Nanobody variants against a Halanaerobium TusA-related sulfurtransferase

Target, a TusA-related sulfurtransferase from Halanaerobium (possibly one domain of it): MTIVIDCIGDPCPLPLIKTERRLRKLNSGEQICLQIDHNCALNIIPEWARKKGFQVKVEKTPYLEWNIYIKKVQKKQVQEEVVLKEQKNQ

Starting nanobody, numbered sequentially along the chain: QVQLQESGGGLVQAGGSLRLSCAASGTIDSNYGMGWYRQAPGKEREFVATITWLGGARYADSVKGRFTISRDNAKNTVYLQMNSLKPEDTAVYYCAVFPILHPYEGYWGQGTQVTVSS

Co-folded model of the target and the binder:
Amino acid sequence: MTIVIDCIGDPCPLPLIKTERRLRKLNSGEQICLQIDHNCALNIIPEWARKKGFQVKVEKTPYLEWNIYIKKVQKKQVQEEVVLKEQKNQ
Amino acid sequence: QVQLQESGGGLVQAGGSLRLSCAASGTIDSNYGMGWYRQAPGKEREFVATITWLGGARYADSVKGRFTISRDNAKNTVYLQMNSLKPEDTAVYYCAVFPILHPYEGYWGQGTQVTVSS
Repeated sequence: MTIVIDCIGDPCPLPLIKTERRLRKLNSGEQICLQIDHNCALNIIPEWARKKGFQVKVEKTPYLEWNIYIKKVQKKQVQEEVVLKEQKNQ
Repeated sequence: QVQLQESGGGLVQAGGSLRLSCAASGTIDSNYGMGWYRQAPGKEREFVATITWLGGARYADSVKGRFTISRDNAKNTVYLQMNSLKPEDTAVYYCAVFPILHPYEGYWGQGTQVTVSS
């Protein structure tokens, strides 16, 4: 399930605010598609979202806009992280 | 699956105005953006304006402040109001409809000629 967030024409920091608010409600396996036209958001949001543990993909469109896809990490990645910690403690 | 019908082009004197329309047939919903592009003779097609379902609009710097894009979602129609026209705006104007989540699978119109005389 992909939820589109329209940030075209928004001044900074509004795209980050909209993104943060929606991500709080995001279920595992869901993602958002953030539509942006501003370099400030492009430079900040992907790194910010990755630090929060989300998967991020940035797509330049033929329309001179960007789609930023932000997806909640699935159970699979958490499982791999636990296995690595157990190996390290052995 | 989507067909586009442009209208509103023509000949106008510099400083004049034109309003372009593009009606989309077929199924258009909130997952589709719409826009305008133009191509002058001997040049590549260039971006003019786009608009999202909720009205978020983006413009090329060369037309900002002079052109206004709008859409009527009930009619599946996008408009381009062109004010303060210059001879440099002379081109074939193309309507585009694009799936937001599959942006490289967009649809294009046949184009409408806009000619601005000095």

All structures and outcomes here came from computational prediction, and none was confirmed by experiment.

1. With T50N+T52I+L54M+I100Y, predicted binding weakened. Three replacements sat in the binder's CDR2 and one in CDR3. Neither the starting design nor the variant could be placed reliably on the target, so contacts offered no explanation, and the start remained the working design.

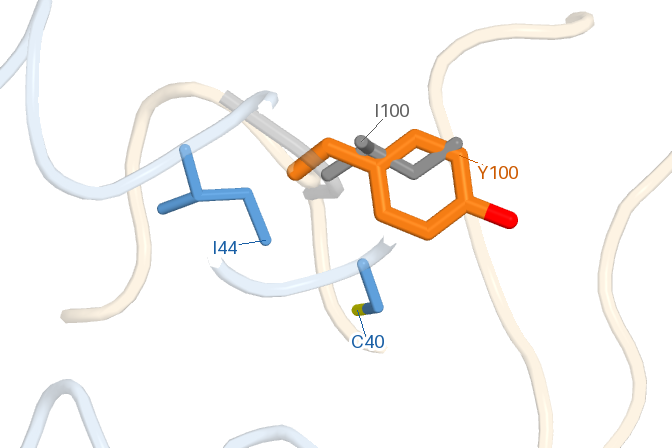
I100Y near target C40 and I44, with the old binder laid onto the new pose, the old side chain gray, the new one orange and target residues blue. Here and below, any dashes link polar atoms that lie close in one sampled model; only those that persist from model to model count as bonds in the text.

2. In the event of G106F, affinity for the target was expected to decrease. This put an aromatic ring on a flexible CDR3 position, but the binding mode stayed too uncertain to say what the ring did. It was not kept.

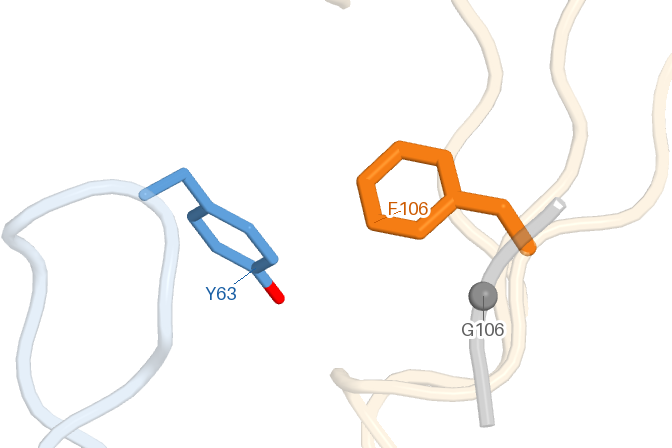
G106F with target Y63.

3. Upon T50S+L54Q+A57M+P103G, the modelled complex formed less readily. These replacements altered CDR2 and removed a backbone-stiffening proline from CDR3. Again there was no dependable pose to interpret, and the working design was unchanged.

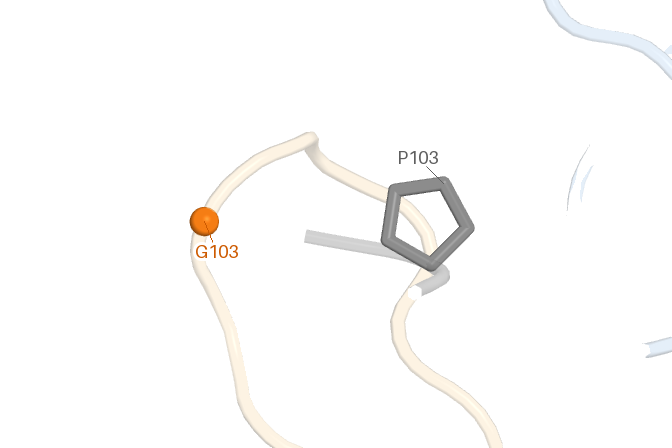
P103G, with the old binder laid onto the new pose and no target residue close enough to draw.

4. The G33K variant was predicted to leave the binder better able to bind the target. A credible pose emerged, in which the new CDR1 lysine lay against target Y63 and E65 and formed a salt bridge with E65. Glycine had offered no side chain, whereas lysine could rest its hydrocarbon stem on the ring and present its charge to the acid, which probably anchored the complex. This became the working design.

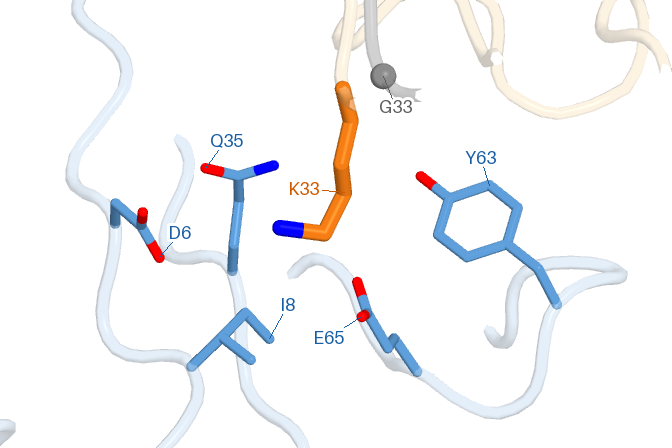
G33K among target D6, I8, Q35, Y63 and E65.

5. With T52I+F98I, computed binding weakened sharply, and the pose became unreliable. Binder T52 in CDR2 had only grazed target D6, while binder F98 in CDR3 had rested on target Y63. Putting a greasy group beside the acid or taking a ring away from the tyrosine could each have hurt, and this pair could not separate the two. Both were dropped.

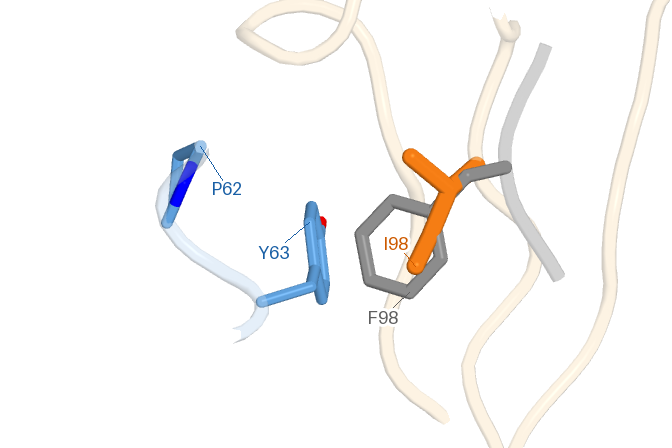
F98I with target P62 and Y63.

6. In the event of T50I, predicted affinity increased. The CDR2 threonine had brushed target I8 and E65, whereas isoleucine settled against target Y63, plausibly giving that ring a better nonpolar partner. The pose also shifted. Binder R58 traded its salt bridge with target D6 for one with D37 and lost its hydrogen bond to the target's I8 backbone. Binder F98 gained contact with target P62, binder L101 made a backbone hydrogen bond to target Y69, and binder W108 left target Y63. The benefit may have come from this whole rearrangement, and T50I joined the working design.

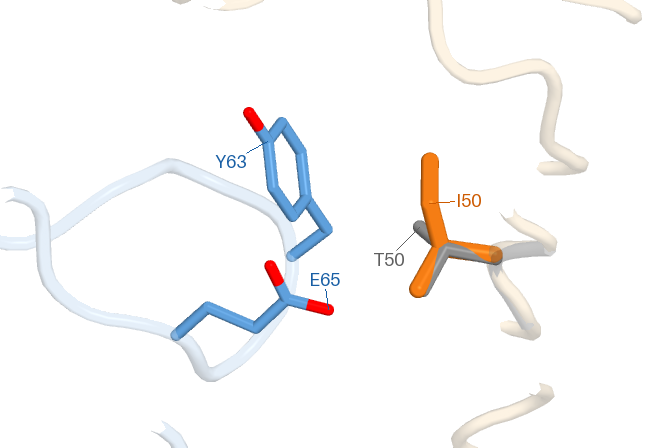
T50I with target Y63 and E65, the old binder laid onto the new pose.

7. Upon I100T, the modelled complex formed much less readily. Both residues at this CDR3 position lay against target Q35 and made a backbone hydrogen bond to target N67, so the contacts did not explain the drop. One possibility was that a hydroxyl was costly to bury against this part of the target's sheet. The working design kept I100.

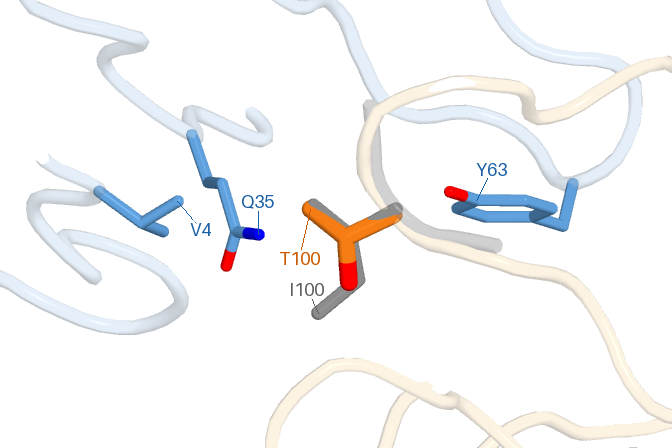
I100T with target V4, Q35 and Y63.

8. The K33R+L101I variant was expected to leave the binder less able to bind. Arginine preserved the contact with target Y63 and the E65 salt bridge, adding packing on E65 and a hydrogen bond to Q35, while binder T52 gained contact with target I8. In CDR3, however, L101 had covered target T2, V4 and C33, and isoleucine reached only T2, though its backbone still bonded to target Y69. That thinner packing may have outweighed the gains, but neither replacement was tested alone. Neither was kept.

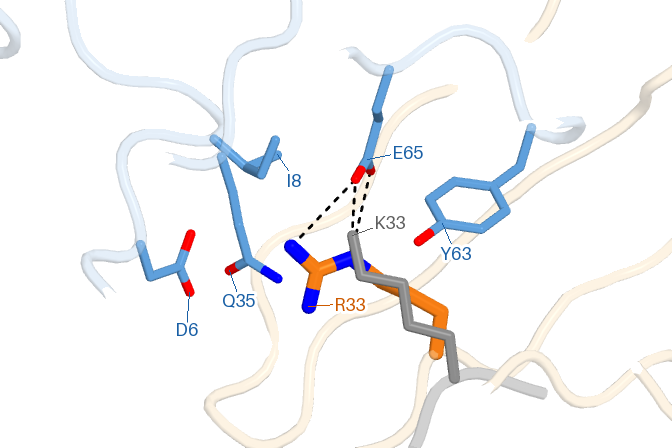
K33R among target D6, I8, Q35, Y63 and E65.

9. With K33R+L54N+F98A+L101V, predicted binding weakened greatly, leaving no trustworthy pose. Binder L54 had made no consistent contact, but K33 had paired with target E65, F98 had lain on target P62 and Y63, and L101 had covered target T2, V4 and C33. Cutting the ring at 98 down to a methyl group was a plausible cause, though not an isolated one. The working design stood.

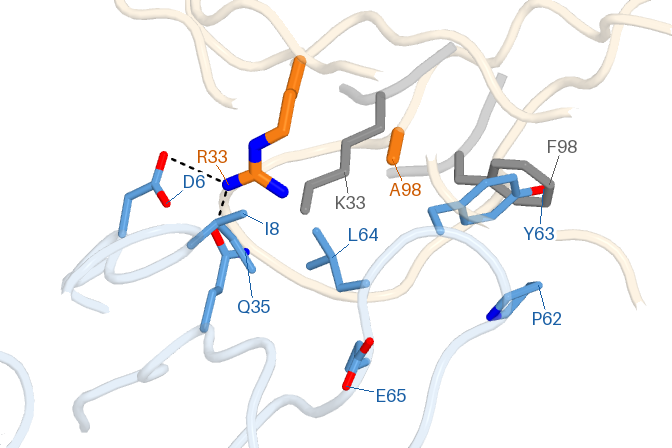
K33R and F98A with target D6, I8, Q35, P62, Y63, L64 and E65.

10. In the event of K33D+I100W+L101Y+Y104H, computed affinity fell steeply, and the binder could no longer be placed with confidence. Aspartate put a negative charge where lysine had paired with target E65. Large rings replaced the aliphatic side chains lying on the target's strands, and histidine replaced a CDR3 tyrosine that had contacted target K60, T61 and P62. Charge repulsion and crowding were both reasonable suspects, and the whole set was discarded.

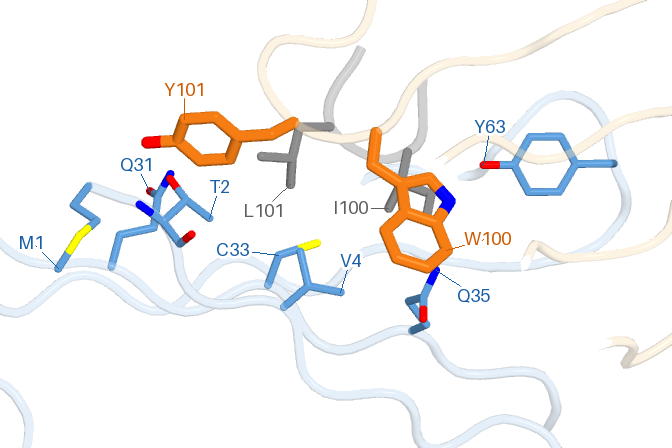
I100W and L101Y laid onto the earlier design's pose, with target M1, T2, V4, Q31, C33, Q35 and Y63.

11. Upon G56N+I100V, the complex was predicted to form more readily. Binder G56 in CDR2 had made no lasting contact, whereas asparagine hydrogen-bonded to target D6 and lay against I8. Binder V100 kept the contact with target Q35 and the backbone bond to N67, and also reached V4. Elsewhere, binder K33 gained a hydrogen bond to target Q35, and binder R58 bonded to the target's Y63 backbone and touched L64. The salt bridge from R58 to target D37 and the backbone bond from binder L101 to target Y69 were lost.

Valine has nearly the shape of the threonine in variant 7, which suggested that position 100 preferred a nonpolar side chain. The new amide at 56 could also have supplied the gain, however. Both replacements entered the working design.

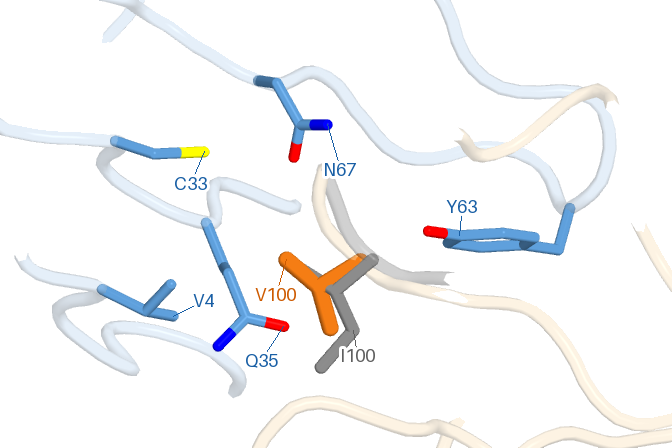
I100V with target V4, C33, Q35, Y63 and N67.

12. The Y104Q variant was predicted to leave the binder less able to bind. The tyrosine had hydrogen-bonded to the target's K60 backbone and lain across T61 and P62. Glutamine kept the bond and the P62 contact but lost T61, and binder K33 lost its bond to target Q35. A flexible amide apparently could not stand in for the ring's broad surface, so Y104 stayed.

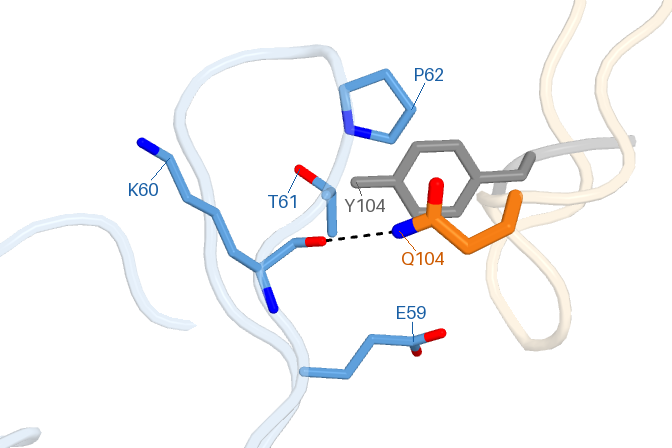
Y104Q with target E59, K60, T61 and P62.

13. With Y104G, modelled binding weakened severely. Glycine lost the bond to target K60 and the contact with T61, and only skimmed P62. Binder K33 lost its bond to target Q35, and binder R58 let go of the target's Y63 backbone and L64. New contacts did not compensate: binder Y37 met target P62, R58 regained target D37, and the backbone of binder H102 bonded to target Y69. Together with variant 12, this suggested that both the hydrogen bond and the ring mattered at 104. The working design was unchanged.

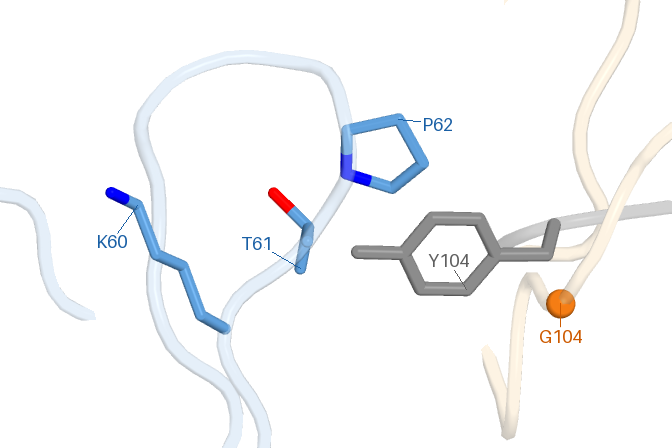
Y104G with target K60, T61 and P62.

14. In the event of F98W+L101V+H102K+G106F, all in CDR3, affinity was expected to increase. Binder W98 gave up phenylalanine's contact with target P62 but stayed on Y63 and added a hydrogen bond to it, which an indole NH can donate. Binder F106 also lay against target Y63, where glycine had made no regular contact. Binder V101 left target T2 and V4, kept C33, and gained both packing and a backbone bond with Y69. Position 102 had no stable contact before or after, and binder Y104 lost target T61.

Fuller enclosure of target Y63 was a plausible reason for the gain, though no single replacement could be credited. G106F had fared worse alone in variant 2, and L101V had been part of variant 9, so their value probably depended on their surroundings. All four passed into the working design.

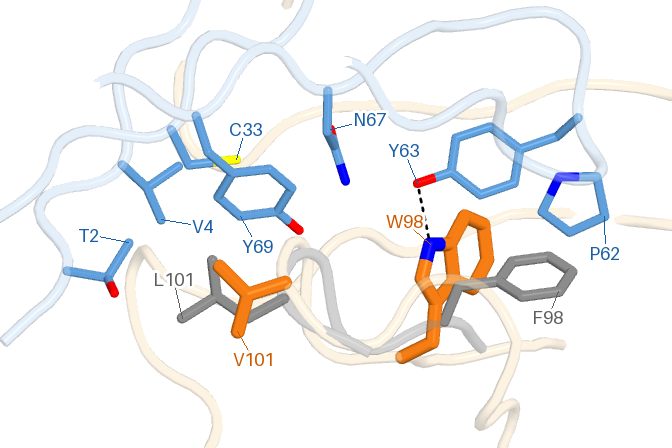
L101V and F98W with target T2, V4, C33, P62, Y63, N67 and Y69.

15. Upon T52I, the modelled complex formed far less readily and lost its well-defined pose. By now binder T52 was hydrogen-bonding to target D6 and lying against D6 and I8. Isoleucine removed the hydroxyl and added bulk beside the carboxylate, probably a poor match on both counts. Variants 1 and 5 had also carried T52I, but here its cost was isolated. T52 stayed.

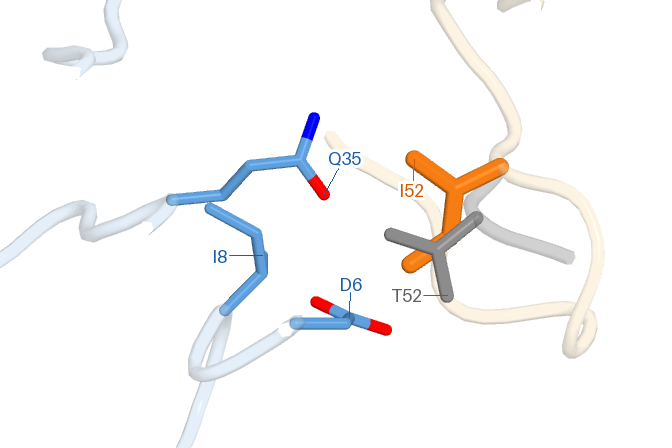
T52I with target D6, I8 and Q35.

16. The K33I+R58L+P103F+Y104T variant was predicted to leave the binder far less able to bind, with no reliable pose. Binder K33 and R58 had both formed salt bridges with target E65, and R58 had also touched target I8, D37 and L64 and bonded to the Y63 backbone. Binder P103 had fitted against target E59, T61 and Y63, next to the Y104 contacts with target K60 and P62. Removing both positive partners of E65 was likely costly, but the CDR3 replacements could have contributed too. None was kept.

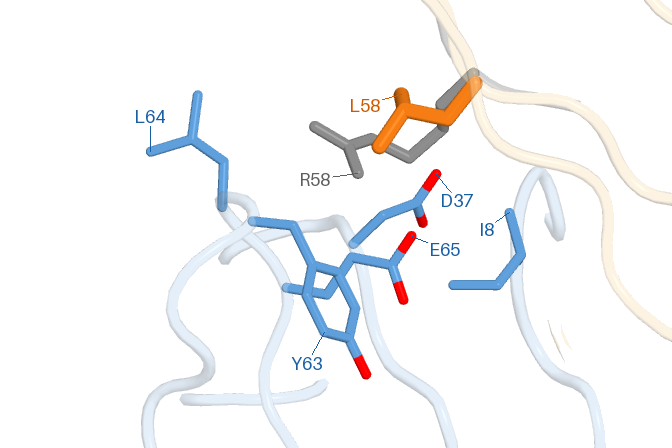
R58L laid onto the earlier design's pose, with target I8, D37, Y63, L64 and E65.

The best design overall was variant 14, carrying G33K+T50I+G56N+F98W+I100V+L101V+H102K+G106F. It was predicted to bind far better than the start, with a confidently modelled interface.

Final sequence: QVQLQESGGGLVQAGGSLRLSCAASGTIDSNYKMGWYRQAPGKEREFVAIITWLGNARYADSVKGRFTISRDNAKNTVYLQMNSLKPEDTAVYYCAVWPVVKPYEFYWGQGTQVTVSS

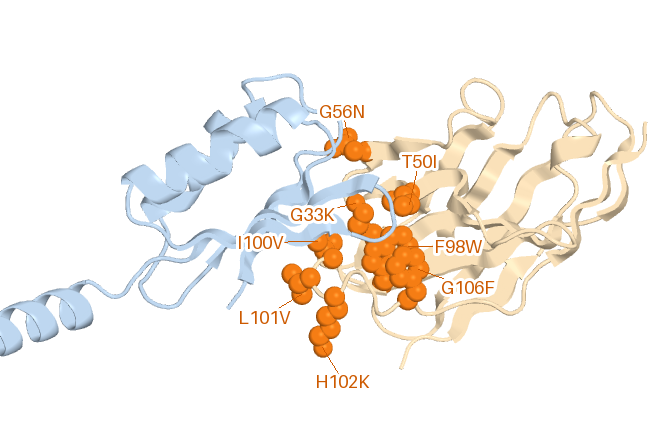
The whole final complex, with the target pale blue, the binder pale orange and side chains that differ from the start as orange spheres.

The predictions favored a binder that surrounded target Y63 with nonpolar and aromatic surface, supplied by I50, W98, P103, F106 and the stem of K33. They also favored positive side chains at binder 33 and 58 facing target E65, and small hydrogen-bonding ones, T52 and N56, beside target D6 and I8. Along the target's strands, compact aliphatic residues at binder 100 and 101 covered V4, Q35, C33 and Y69 while their backbones bonded to N67 and Y69. At binder 104, tyrosine best suited the target's K60 to P62 stretch.

The clearest things to avoid, each tested alone, were isoleucine at binder 52, threonine at 100, and glutamine or glycine at 104. The predictions also disfavored losing the positive charges at 33 and 58, removing the ring at 98, and putting large aromatics at 100 and 101, though that evidence came only from combined replacements.